Side-chain substitutions in a minibinder for a Deinococcus protein

The starting design is a 65-residue minibinder, and modelling cannot say with confidence how it sits on its target, a Spore coat protein U/FanG domain-containing protein from Deinococcus. All structures and outcomes here are computed rather than measured.

Target sequence: MRRTLFLSLLAPTLLGSALAASPAVTSVTVNATVDDICEITSPTSIDFTYQAANPDAAQGTALVQLRCNQDTVPFLGYWDNTQWKADGSLDLKNGNNLLNIVLATDEDATPTTGAAGTGSHYTYGVRATAKPGQWAASNGAYTAVVDYYIGW

Starting design: QHMFPPSVMIGEVEGDNWTAFIFKNVERFLVVVVRRTDGKTEPTKEVFPLTPEGEAEAREYARNQ

Structure prediction before any mutation:
């Protein structure tokens, strides 16, 4: 009978030795989600003067400035409507005295230049218009605070 | 002219990777569809006439994104 038995069994392969090595290593996958975000970066007000004798409407404009994380594009700027009259106008107030205005906004954001690494930058133009002939508006400062929304 | 009359949001439709916003102003209905894919936002805008039929079309368009 053959005596070849002991030669074939002497060299086990490396198959199991890798499991005992120190240090052990594994891979861990890390996943993150970055959400779209915009923030308004400047306070803004629309400022203008009004004179009832002027035959032209008085107007004021301002820029709402915003920053979004990189490549986020805002889709619309719009005014809160809870202060509007049925005709779409609103009144600025000085006590019981009123000055009627109409608000307007850019529909699309205008890209602006920001410093590198500070995200994507935009403006929305906004406008207030006061119709001529409002002789009942007494002298003084007239104000309203109207929420302005930017969706992204 | 780049500026428009004030718009009122009159509806919102949520989808899996999109949201449709329905606006009304004194001139028109506007539907803004925002799609998000791999963190990228792709807005589009579609305009409809200021009529009862235009409102129905805007709402149907928003639902079928």
């Amino acid at each position: 009978m053959r005596r070849t038995l002991f030669l074939s069994l002497l060299a086990p392969t490396l198959l199991g030795s890798a499991l005992a090595a120190s240090p052990a290593v594994t891979s861990v996958t890390v996943n993150a989600t970055v959400d779209d975000i915009c923030e308004i970066t400047s306070p803004t007000s629309i400022d203008f003067t009004y004179q009832a004798a002027n035959p032209d409407a008085a107007q004021g404009t301002a820029l709402v400035q915003l920053r979004c994380n990189q490549d986020t594009v805002p889709f619309l700027g719009y005014w809160d409507n809870t202060q509007w009259k049925a005709d779409g106008s609103l009144d600025l107030k000085n006590g019981n005295n009123l000055l009627n205005i109409v608000l307007a906004t850019d529909e699309d954001a205008t890209p602006t230049t920001g410093a590198a690494g500070t995200g994507s930058h935009y403006t929305y133009g906004v406008r207030a218009t006061a119709k001529p002939g409002q002789w009942a508006a007494s002298n003084g400062a007239y104000t309203a605070v109207v929420d302005y929304y930017i969706g992204w | 002219q780049h500026m428009f009359p004030p718009s009122v949001m009159i509806g919102e439709v949520e989808g899996d990777n999109w949201t449709a916003f329905i606006f009304k102003n004194v001139e028109r209905f506007l539907v803004v569809v925002v799609r998000r894919t791999d963190g990228k936002t792709e807005p589009t805008k579609e305009v409809f006439p200021l009529t009862p039929e235009g409102e129905a079309e805007a709402r149907e368009y928003a639902r079928n994104q």

Does glutamate in place of the binder's Val32 hurt or help binding?

Prediction: It hurts. Position 32 lies in the binder's third strand, where a small hydrophobic side chain becomes a charged one. Neither version has a reliable placement on the target, so contacts cannot explain the difference. The starting design remains the current lead.

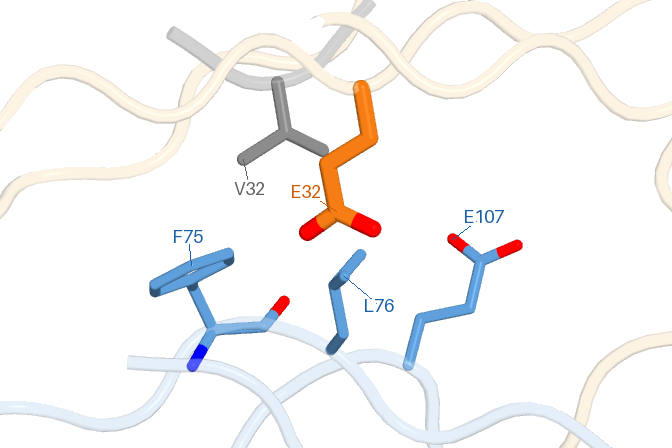
Glutamate (orange) in place of binder Val32 (gray), with target Phe75, Leu76 and Glu107 in blue. Each close-up shows one of several predicted models, with close polar atoms joined by dashes; the text counts only contacts that most of the models share.

Does lysine in place of the binder's Val34 improve binding?

Prediction: Yes, greatly. The binder now takes up a defined position, with this third-strand lysine lying against target Trp152 and hydrogen bonding to its backbone. Lysine probably suits the spot because its long carbon chain can rest on the tryptophan while its amino group donates a bond that valine's side chain cannot. This candidate becomes the current lead.

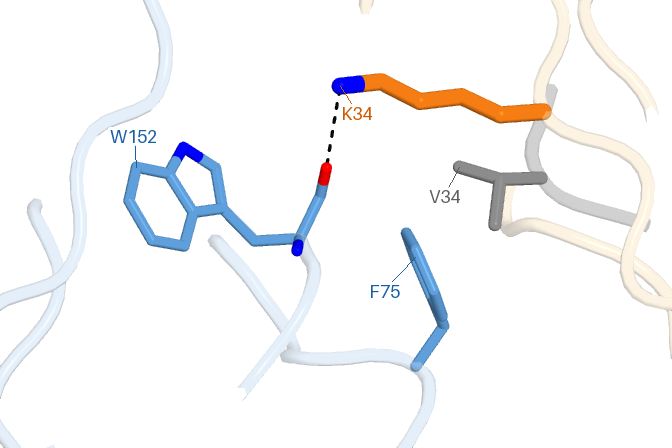
Lysine in place of binder Val34, with target Phe75 and Trp152.

Would asparagine in place of the binder's Arg28 be preferred over the current lead?

Prediction: No, the lead binds far better. Arg28, in the third strand, forms a salt bridge with target Glu107, whereas the shorter, neutral asparagine finds no lasting partner. The binder's first three residues gain contacts with target Asp106 and Glu107, but its Met3, Ser7 and Met9 lose contacts with target Gly125, Trp79 and Tyr78, respectively. The cost may lie in this wider rearrangement.

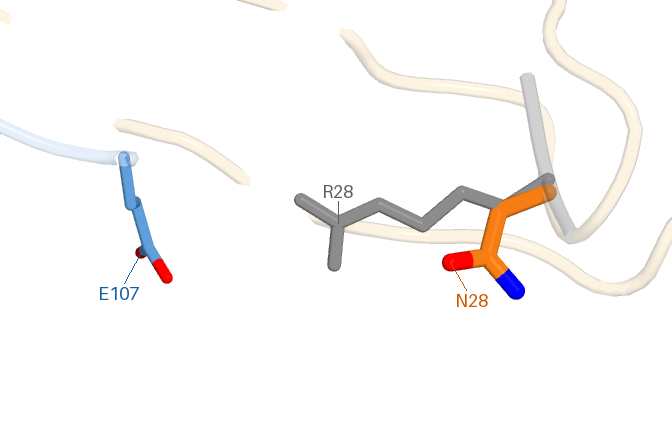
Asparagine in place of binder Arg28, with target Glu107.

What does phenylalanine in place of the binder's Leu30 do to binding?

Prediction: It impairs it severely. Either side chain reaches target Leu76 from the third strand. However, binder Lys45 loses its hydrogen bonds to the backbones of target Phe75 and Glu107, and its salt bridge moves from target Asp108 to Glu107. The bulkier ring may crowd this patch and displace the lysine.

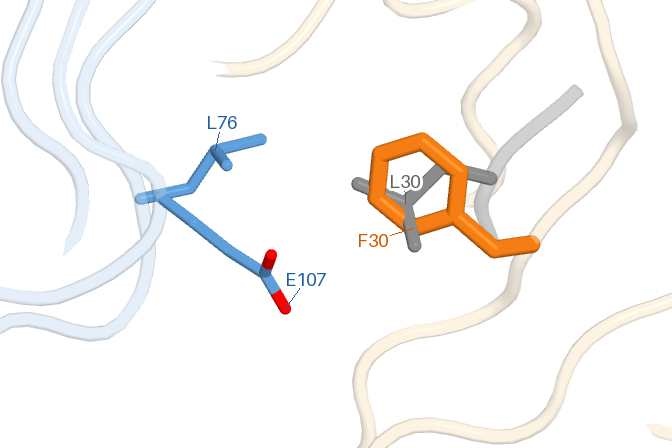
Phenylalanine in place of binder Leu30, with target Leu76 and Glu107.

Is binding helped or hurt by methionine in place of the binder's Pro6?

Prediction: It is badly hurt. The loop proline nestles against target Trp79, Trp84 and Leu103. Methionine keeps only Trp84 of these and reaches target Gly88, while binder Lys45 gains a contact with target Phe75. A compact, rigid ring seems to fit this hydrophobic cluster better than a flexible chain does.

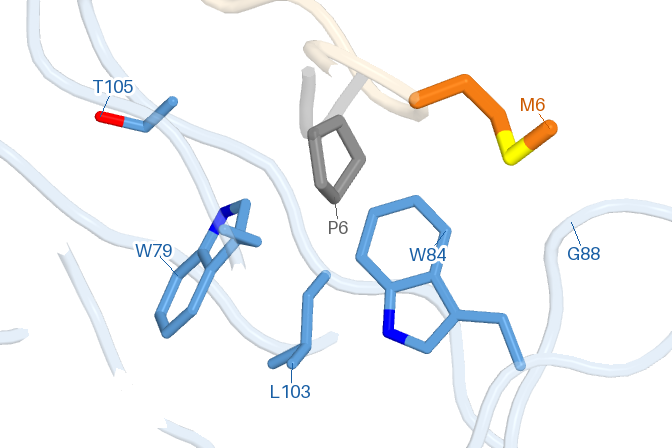
Methionine in place of binder Pro6, with target Trp79, Trp84, Gly88, Leu103 and Thr105.

Does serine in place of the binder's Val8 strengthen binding?

Prediction: No, it makes binding much worse. Val8, in the first strand, rests against target Asn81, and with serine the whole binder's placement becomes uncertain. Serine may be too small to fill the space, or may support the strand less well.

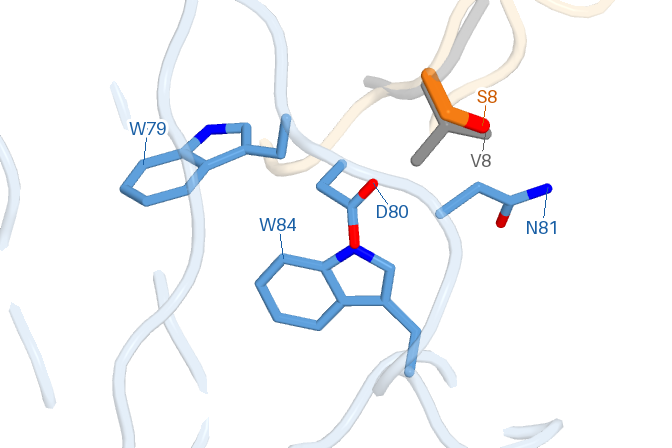
Serine in place of binder Val8, overlaid on the earlier design's pose, with target Trp79, Asp80, Asn81 and Trp84.

Would tyrosine in place of the binder's Ser7 be favored over the current lead?

Prediction: Yes, it binds better. This loop position keeps its backbone hydrogen bond with target Trp79 and adds contact with target Leu76, a hydrophobic partner that plausibly suits the ring. Binder Met3 also gains contact with target Asp106. The salt bridge from binder Arg28 to target Glu107 disappears, suggesting that the bridge itself is dispensable. Tyr7 joins Lys34 in the current lead.

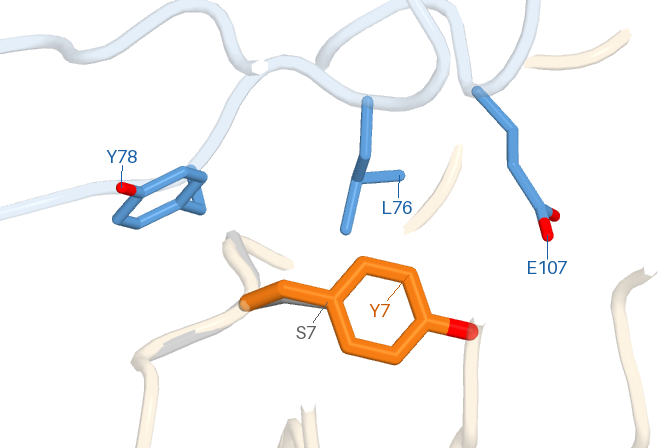
Tyrosine in place of binder Ser7, with target Leu76, Tyr78 and Glu107.

How does isoleucine in place of the binder's Phe4 affect binding?

Prediction: It improves it. Both loop residues touch target Glu107 and share a backbone hydrogen bond with target Thr105, but isoleucine also fits against that threonine. Its branched shape may sit more snugly along the target strand. Meanwhile binder Lys45 gains contact with target Phe75 and loses its bond to the backbone of Glu107. Ile4 is carried forward.

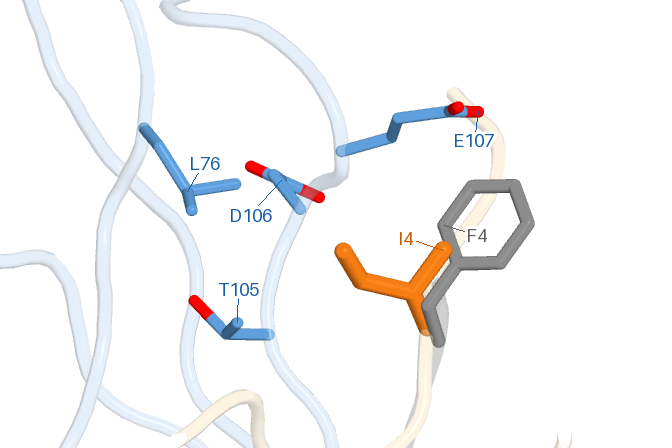
Isoleucine in place of binder Phe4, with target Leu76, Thr105, Asp106 and Glu107.

Does histidine in place of the binder's Phe21 hurt or help binding?

Prediction: Neither. Phe21, in the second strand, leans on target Phe75, which the smaller, more polar histidine only grazes. This particular contact appears to contribute little, and the current lead keeps phenylalanine.

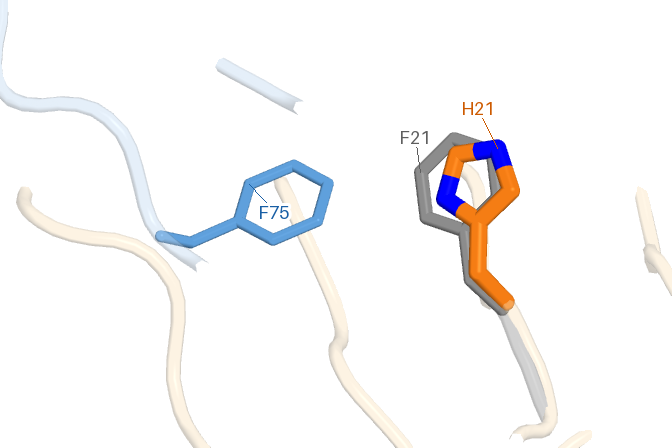
Histidine in place of binder Phe21, with target Phe75.

Does asparagine in place of the binder's Gln1 improve binding?

Prediction: No, it is roughly neutral. At the tip of the binder's opening loop, both residues touch target Asp106 and bond to the backbone of target Asp108. The shorter amide exchanges a hydrogen bond to target Thr110 for one to Asp106, apparently an even trade. Gln1 stays.

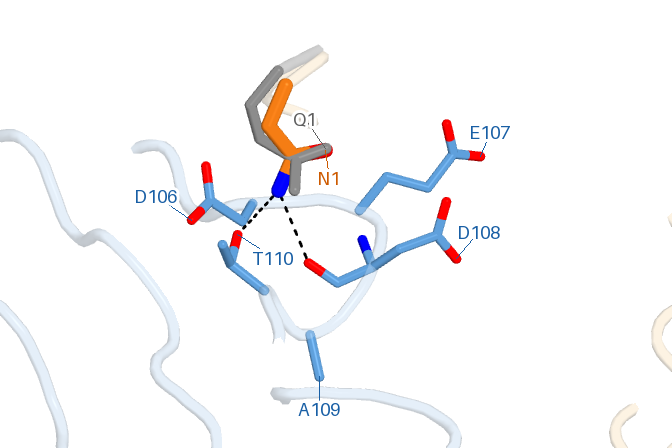
Asparagine in place of binder Gln1, with target Asp106 through Thr110.

Would methionine in place of the binder's Phe21 be preferred over the current lead?

Prediction: No, neither binds better. Methionine preserves the second strand's contact with target Phe75, and binder Lys34 now touches that ring too. A flexible hydrophobic chain seems an adequate stand-in for the aromatic one, but the lead is unchanged.

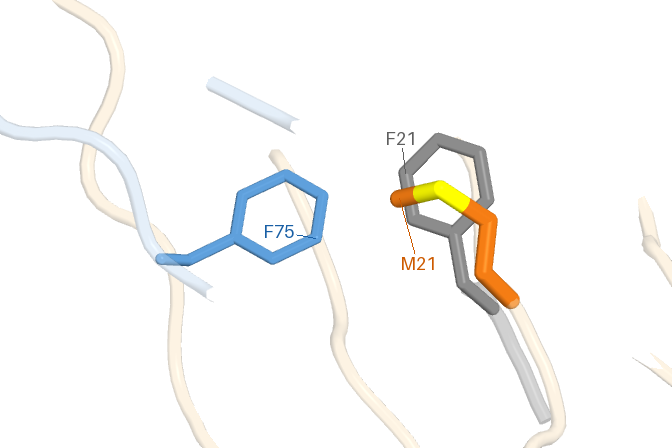
Methionine in place of binder Phe21, with target Phe75.

What does aspartate in place of the binder's His2 do to binding?

Prediction: It has no clear effect. His2, in the opening loop, shares a backbone hydrogen bond with target Glu107, while aspartate hardly meets that residue. The neighboring contacts may be enough to hold the loop. The current lead retains histidine.

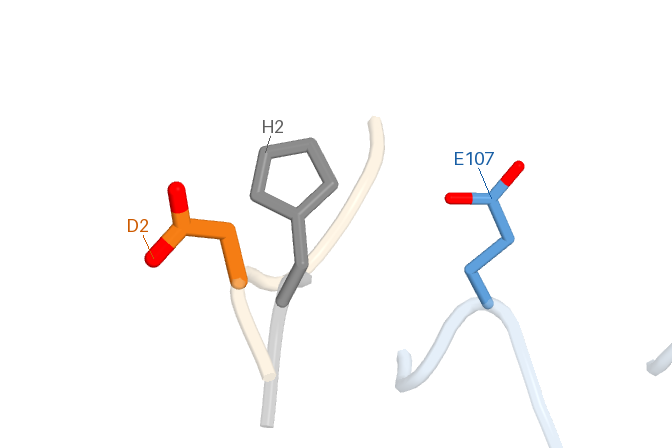
Aspartate in place of binder His2, with target Glu107.

Does phenylalanine in place of the binder's Met9 help or hinder binding?

Prediction: Neither. Both side chains extend from the first strand to lie against target Tyr78. They probably offer it comparable nonpolar surface, with no bonus for a second ring, and Met9 remains.

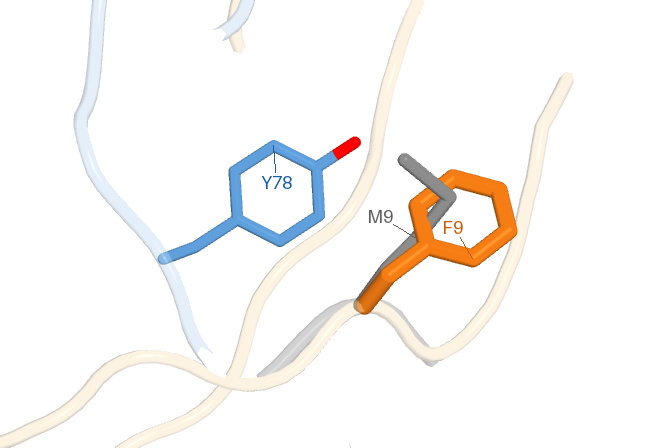
Phenylalanine in place of binder Met9, with target Tyr78.

Is binding improved by glutamine in place of the binder's Val8?

Prediction: No, it is about the same. In the current lead this first-strand valine touches target Asn81 and Trp84, and glutamine does likewise. Serine's earlier setback therefore looks more a matter of size or strand support than of polarity, although it was tried in a different lead. Valine is kept.

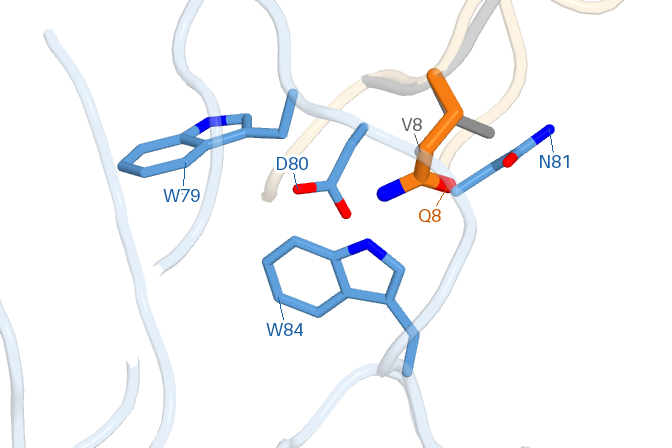
Glutamine in place of binder Val8, with target Trp79, Asp80, Asn81 and Trp84.

Would arginine in place of the binder's His2 be favored over the current lead?

Prediction: No, the two bind about equally. Arginine keeps the loop's backbone hydrogen bond with target Glu107 and adds a salt bridge to it. The attraction may be offset by the cost of shedding water and restraining a long side chain. This candidate is not carried forward.

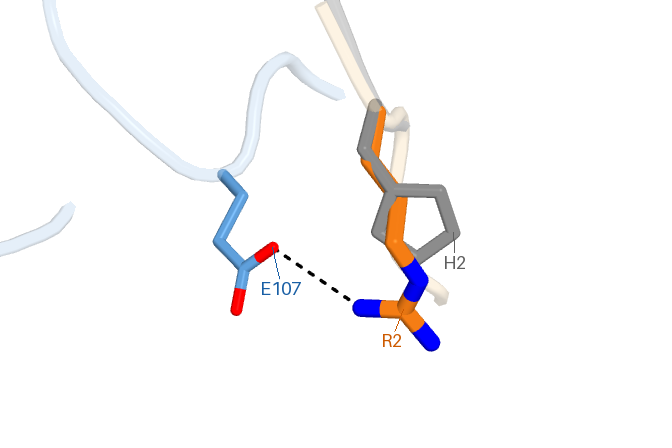
Arginine in place of binder His2, with target Glu107.

How does proline in place of the binder's His2 affect binding?

Prediction: It makes little difference. The backbone hydrogen bond with target Glu107 is lost, and proline merely brushes target Asp106 and Glu107. As with aspartate, the loop seems to manage without that bond, and the current lead stands.

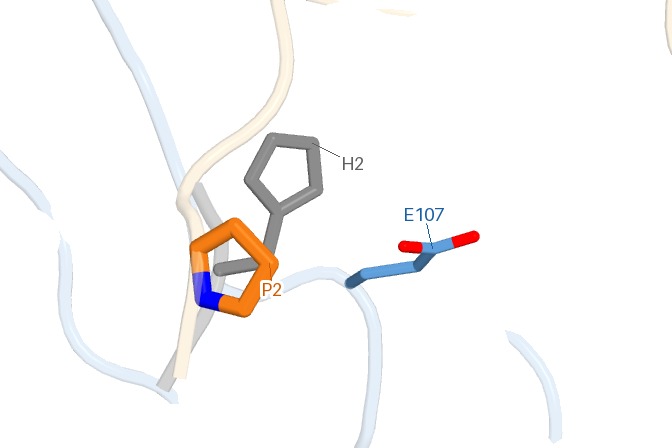
Proline in place of binder His2, with target Glu107.

The best design in the series carries isoleucine in place of Phe4, tyrosine in place of Ser7 and lysine in place of Val34. It has a confidently modelled interface and is predicted to bind far better than the starting design.

Final design: QHMIPPYVMIGEVEGDNWTAFIFKNVERFLVVVKRRTDGKTEPTKEVFPLTPEGEAEAREYARNQ

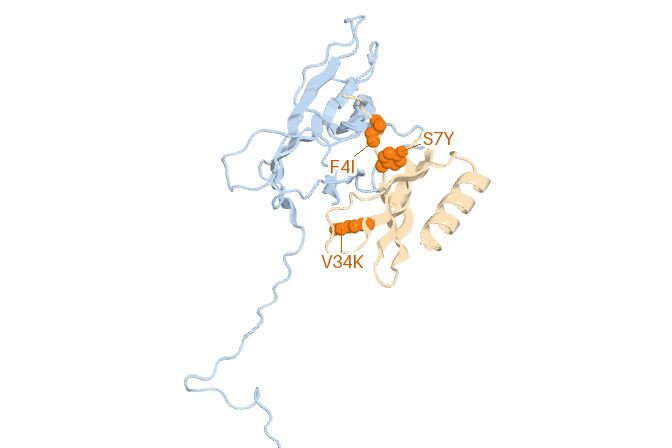
The whole final complex, with the target pale blue, the binder pale orange and the side chains that differ from the start as orange spheres.

The predictions favor a binder whose opening loop forms backbone hydrogen bonds with target Thr105 and Trp79 and carries well-fitted side chains: branched Ile4 against target Thr105, compact Pro6 among target Trp79, Trp84 and Leu103, and aromatic Tyr7 on target Leu76. In the binder's strands they favor long, charged Lys34 at target Trp152, aliphatic Leu30 and Val32 at target Leu76 and Phe75, arginine at position 28, and valine or glutamine at position 8. Binder Met3, Phe23, Pro43 and Lys45 also line the interface, though no substitution tests them.

Binder positions 1, 2, 9 and 21 tolerate the substitutions tried, with no predicted gain. The choices to avoid, on these predictions, are methionine at 6, serine at 8, asparagine at 28, phenylalanine at 30 and, on less certain structural grounds, glutamate at 32.